# Antibody interface changes against a RING-type E3 ubiquitin transferase

The target was a RING-type E3 ubiquitin transferase from Ecdysozoa, possibly a single domain of the protein.

Target sequence: MLPCTSHLSPLSHATDPLMQTLMEDPVELPSGVVMDRPTIVRHLLNDPTDPFTRQPLSEEQLLPAETLKKEIRDWIAAKNNSRSSS

Starting antibody Fv: VH: QVQLQESGAELVRPGASVKLSCKASGYTSTYRYMNWVKQRPGQGLEWIGNIYPEDGDTNYNQKFKDKATLTVDKSSNTAYIQLSSPTSEDSAVYYCTRIHEHVTYWGQGTTLTVSA VL: DIQLTQSPALMSASPGEKVTMTCSASSSVSSVYWYQQKPRSSPKPWIYLTSNLASGVPARFSGSGSGTSYSLTISSMEAEDAATYYCQQWYNNVATFGGGTKLELK

Predicted starting complex, target first:
């Protein structure tokens, strides 16, 4: 059970560690790092390694972070509802 | 909730091989490394190595490559560390760790004592 | 291959003091993790990827750095912050820990 996030700034774990933007399609690397899928896929085109551990990494090893994705979407929806009072 | 449950304390004689275990629950993906860390009494942390459960690939700290053997049983979500020819220098707490969504989870540690 | 040197090895601070400890790498690394450990307890995640606080870590903590030089700062020391702090890095799928900084309450 998480605290309601509708009244808080985006959580730090909800932002991509390289782009510093709210993630739309979070994926988890074998290292346990979470990144937005477009960010890591673009990195792998140029360098087929984990950006933080440098271990060989391929796109098939990325796992969707579905719980985090839902949390981000719920936060956005709650923020929009709290602003619709006129 | 991610939990790492380590095997109980061990007391062994020098030279007797020993195998410690770490069972993951709450998050059991084979697509995450399991790490092992050693801490002698009153000393700092030393990374021993890790294993990728999906294919059994291992990486070792060079200091431990002739001492430790890491294995995993995917079906039971259990990782193992086997220590060969233990000496008193191997007496320590051994932790397993796993990073999930940036959080490093630590087992409670297994105390190994190698008696004289 | 990469060595992490933590400085100082031992330090004291009074309540309210600003505390800064350092973690220096023998060559450039991408990021560091920090852990807090109290006696007879396993280490706790404290800071991940250089500057991100782990869940439950008080806002008085911060992390910074890049390349070979990293630091952990406590803006205002509290008694509960007395502990040993370790940094850790990853390079080429090998991890190393620093030797630790023991922080005591003065």

The site centred on the strands and turn from E28 to V34 and the loop from P51 to Q55, flanked by P17 and L63. Binder residues carry H: (heavy) or L: (light), numbered sequentially along each chain; target residues have no prefix. All structures were predicted, and each effect came from comparing modelled interfaces rather than from measurement.

## H:E101->Y

Against the starting design, H:E101->Y was predicted to leave binding about the same. The glutamate in CDR-H3 had touched V34 and sat near the like charge of E28. Tyrosine removed that pairing and added packing on E28, A65 and L68, without evident benefit. Both residues hydrogen-bonded through their backbone to E28 and G32, which may have mattered more than the side chain.

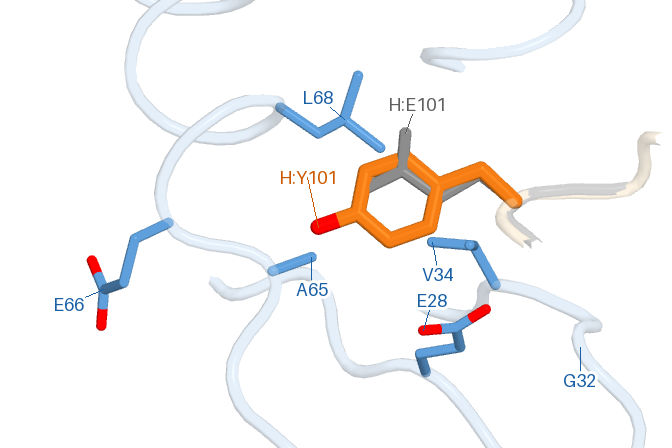
H:E101->Y near E28, G32 and V34, with the old side chain gray, the new one orange and target residues blue. Here and below, any dashes link polar atoms that lie close in one sampled model; only those that persist from model to model count as bonds in the text.

## H:H102->S

H:H102->S was predicted to diminish binding. Serine preserved hydrogen bonds to the G32 and V34 backbone but lost the histidine's packing on V33 and V34. Covering these nonpolar valines probably mattered, and a new contact between L:S31 and F52 did not compensate.

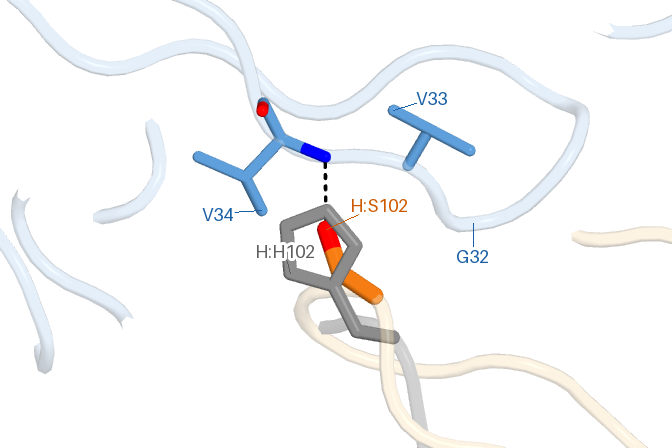
H:H102->S beside G32, V33 and V34.

## H:I99->A

Predicted binding held roughly steady with H:I99->A. The CDR-H3 isoleucine had rested against S31 and G32, which alanine only grazed, so that packing apparently contributed little.

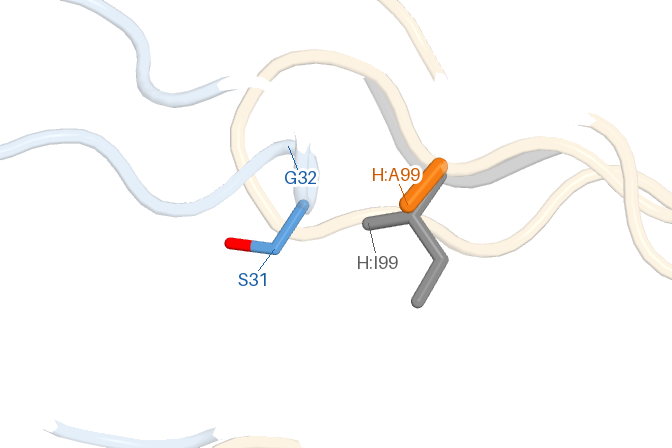
H:I99->A near S31 and G32.

## H:Y31->R, H:Y52->F, H:H102->S and H:T104->R

Together, H:Y31->R, H:Y52->F, H:H102->S and H:T104->R were predicted to diminish binding sharply. Previously H:Y31 had packed on L63, H:Y52 on P30 and H:H102 on the valines, while H:T104 had no consistent contact. The variant could not be placed reliably on the target. The serine had been unfavorable alone, but the further loss could not be assigned to any one change.

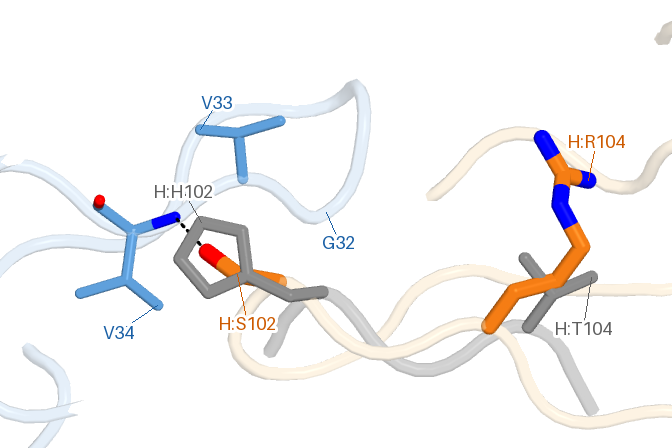
H:H102->S and H:T104->R, shown with G32, V33 and V34.

## H:H100->Y

H:H100->Y made little difference to predicted binding. The histidine's hydrogen bond to E28 gave way to tyrosine packing on the same residue, suggesting that this bond was replaceable.

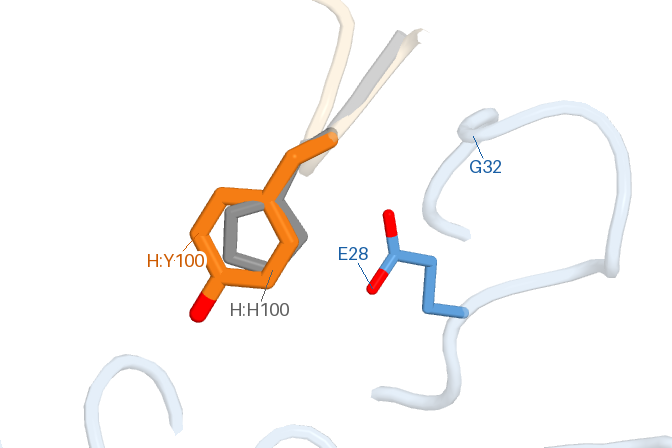
H:H100->Y beside E28 and G32.

## H:Y27->N, H:R32->I, H:Y33->H and L:Y33->D

The variant combining H:Y27->N, H:R32->I, H:Y33->H and L:Y33->D was predicted to diminish binding greatly, and its position on the target was uncertain. H:Y27 and L:Y33 had been marginal contacts. In CDR-H1, however, H:R32 had formed a salt bridge with E28 and a hydrogen bond to the L29 backbone, while H:Y33 had packed on P30 and Q55. Isoleucine cannot form a salt bridge, a plausible cause that this combination did not isolate.

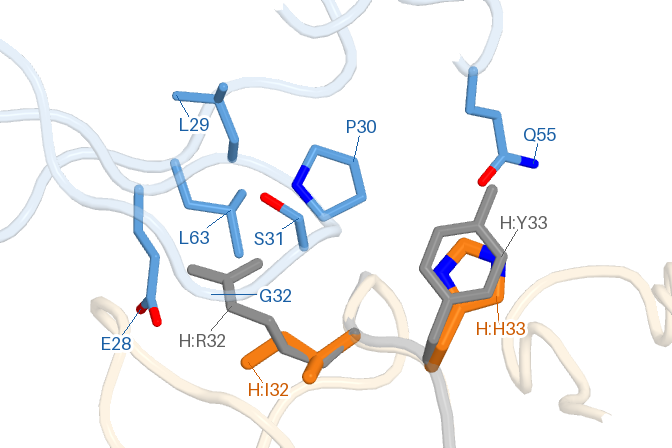
H:R32->I and H:Y33->H near E28, P30 and Q55, with the variant laid onto the earlier design's pose.

## H:Y27->F, H:Y33->G, H:I99->N and L:Y33->R

As a set, H:Y27->F, H:Y33->G, H:I99->N and L:Y33->R were predicted to diminish binding. The antibody adopted a different pose, with H:N99 and L:R33 hydrogen-bonding to N46 and the L45 backbone, and neither H:F27 nor H:G33 in steady contact. Losing the H:Y33 ring from P30 and Q55 may have helped dislodge the original arrangement.

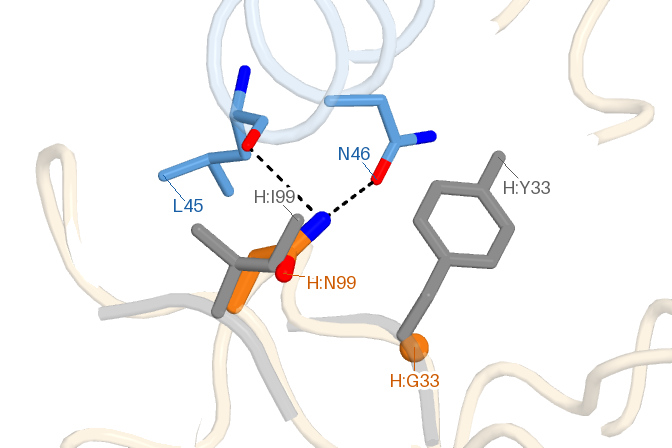
H:I99->N and H:Y33->G with L45 and N46, the old binder laid onto the new pose.

## L:W90->N

L:W90->N was predicted to boost binding and became the running best. Asparagine, like tryptophan, packed on T53 from CDR-L3. Nearby, L:Y91 gained a hydrogen bond to R54, and L:S30 switched its hydrogen bond from the P51 backbone to that of F52. Removing the bulky ring may have let the light chain settle more comfortably against this loop.

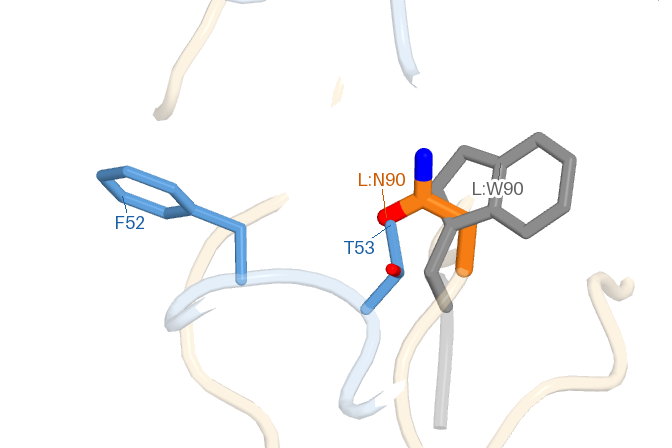
L:W90->N beside F52 and T53.

## H:Y31->K

Added next, H:Y31->K was predicted to boost binding further and was carried forward. The CDR-H1 tyrosine had by then packed on Q61 and L63. Lysine kept those contacts and added a hydrogen bond to the E60 backbone. The gain plausibly came from a flexible chain that could pack while offering its amine to a backbone carbonyl.

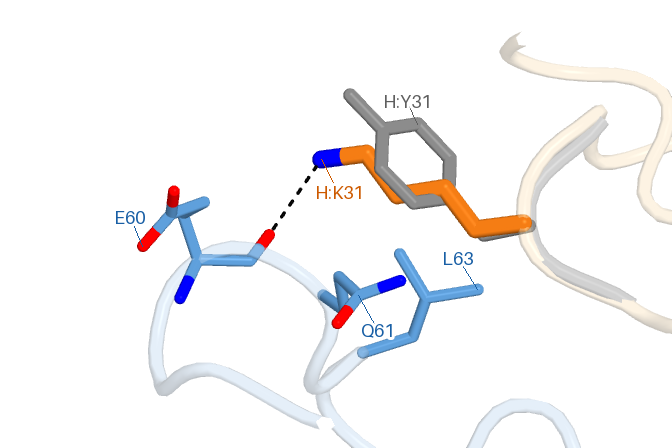
H:Y31->K with E60, Q61 and L63.

## H:H100->Q, L:Y91->F, L:N92->G and L:N93->P

Jointly, H:H100->Q, L:Y91->F, L:N92->G and L:N93->P were predicted to boost binding, and all entered the running best. The asparagines' main-chain hydrogen bonds to T53 disappeared, while L:F91 and L:G92 bonded through their backbone to R54, on which the aromatic ring still packed. L:P93 only brushed Q55, H:Q100 gave up the hydrogen bond to E28, and H:R32 traded its L29 and P30 contacts for L63.

Glycine permits unusual backbone angles and proline restricts them, so CDR-L3 may have been reshaped to suit R54. No change could be credited individually.

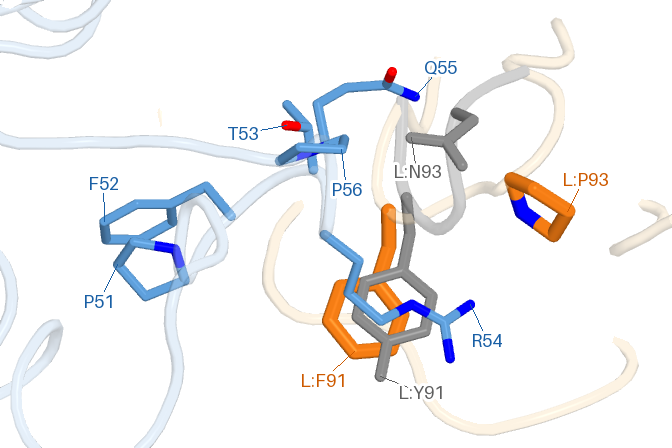
L:Y91->F and L:N93->P along the target loop containing T53, R54 and Q55.

## H:R32->V

On its own, H:R32->V was predicted to diminish binding severely. The arginine had formed a salt bridge with E28 and packed on E28 and L63; with valine, no dependable pose emerged. A short, uncharged side chain probably lacked both the reach and the chemistry for E28, consistent with the earlier variant containing isoleucine here.

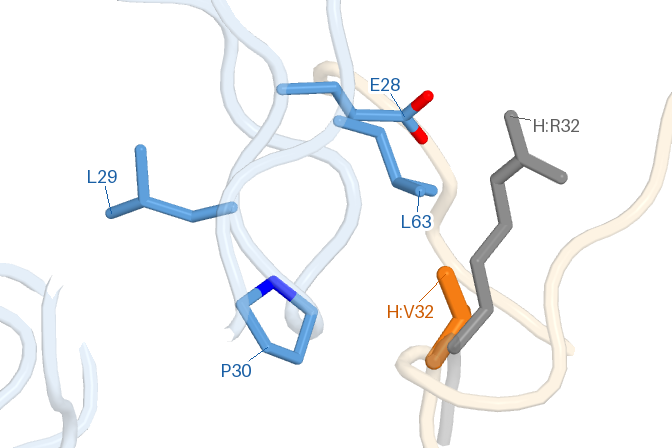
H:R32->V near E28 and L63, with the variant laid onto the earlier design's pose.

## H:Y52->R, H:N59->R, H:E101->K and L:P93->L

The combination of H:Y52->R, H:N59->R, H:E101->K and L:P93->L was predicted to diminish binding steeply. In CDR-H2, H:Y52 had packed on P30 and hydrogen-bonded to Q61, and H:N59 had hydrogen-bonded to Q55; the arginines made only glancing contact. H:K101 kept its backbone bonds but formed no salt bridge with E28.

Although L:L93 packed on T53 and Q55, the backbone bonds from H:Y33 to P30 and from L:F91 to R54 were lost. The disruption was widespread, with no single cause isolated.

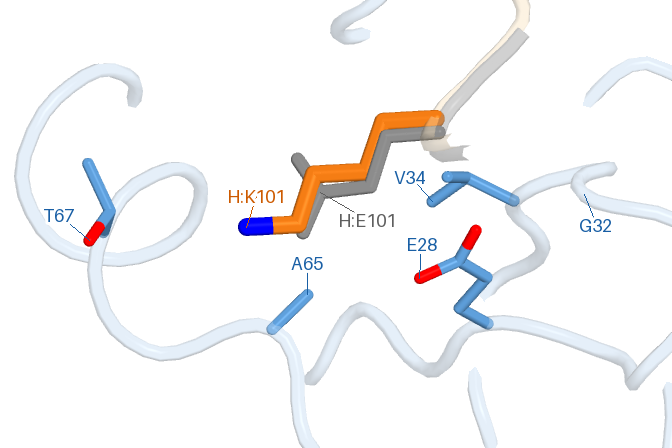
H:E101->K near E28, G32 and V34.

## L:S30->M

With L:S30->M, predicted binding was essentially unchanged. In CDR-L1, methionine packed on F52 as serine had, but lost the hydrogen bond to its backbone. The larger nonpolar side chain may have offset that loss.

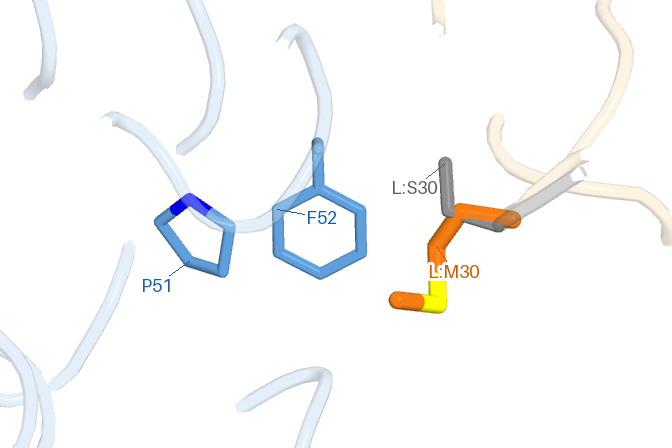
L:S30->M beside P51 and F52.

## H:E101->Y

In the updated running best, H:E101->Y was again predicted to leave binding about level. Tyrosine retained the backbone bonds, removed the like charge near E28 and reached A65, while L:L49 lost contact with V33. Relieving the apparent repulsion still brought no clear gain.

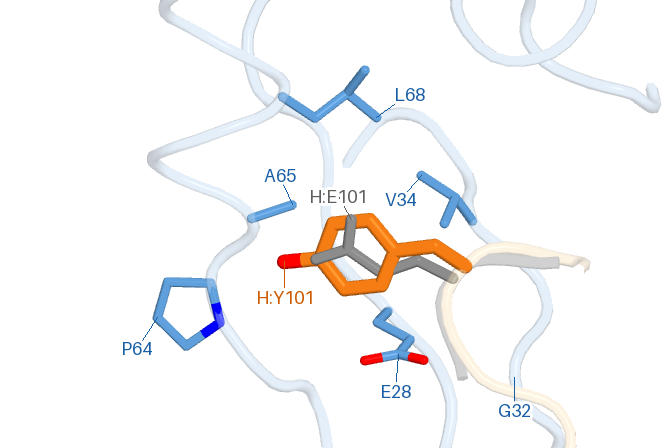
H:E101->Y with E28, G32, V34 and A65.

## L:N90->S

L:N90->S had no appreciable effect on predicted binding. Asparagine by then only skimmed F52 and T53, as did serine. This fitted the idea that shedding tryptophan's bulk had mattered more than any particular bond from its replacement.

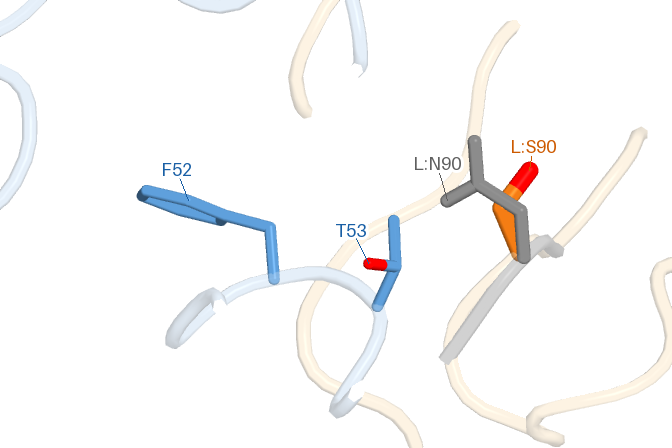
L:N90->S near F52 and T53.

## The resulting design

The overall best carried H:Y31->K, H:H100->Q, L:W90->N, L:Y91->F, L:N92->G and L:N93->P. Relative to the start, these were predicted to boost binding greatly, and the interface was modelled with confidence.

Final sequence: VH: QVQLQESGAELVRPGASVKLSCKASGYTSTKRYMNWVKQRPGQGLEWIGNIYPEDGDTNYNQKFKDKATLTVDKSSNTAYIQLSSPTSEDSAVYYCTRIQEHVTYWGQGTTLTVSA VL: DIQLTQSPALMSASPGEKVTMTCSASSSVSSVYWYQQKPRSSPKPWIYLTSNLASGVPARFSGSGSGTSYSLTISSMEAEDAATYYCQQNFGPVATFGGGTKLELK

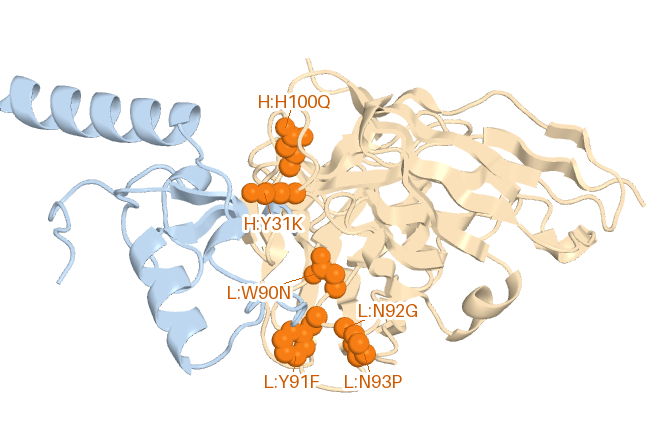
The whole final complex, with the target pale blue, the binder pale orange and side chains differing from the start as orange spheres.

## What the predictions favored

At the strands, the predictions favored arginine at H:32 to pair with E28, histidine over serine at H:102 to cover V33 and V34, and backbone bonding from H:101 and H:102 to G32. Lysine at H:31 suited the E60–L63 edge. Tyrosines at H:33 and H:52 covered P30, although neither was tested alone.

At the P51–Q55 loop, they favored a small polar residue at L:90 and, as part of a combined change, phenylalanine, glycine and proline at L:91–93, with backbone bonds to R54. H:99, H:100, H:101 and L:30 tolerated the single changes tried, without gain.

The predictions argued against short nonpolar residues at H:32, serine at H:102 and tryptophan at L:90. Combinations that replaced the tyrosines over P30 or introduced several positive charges also fared poorly, though their individual causes remained unresolved.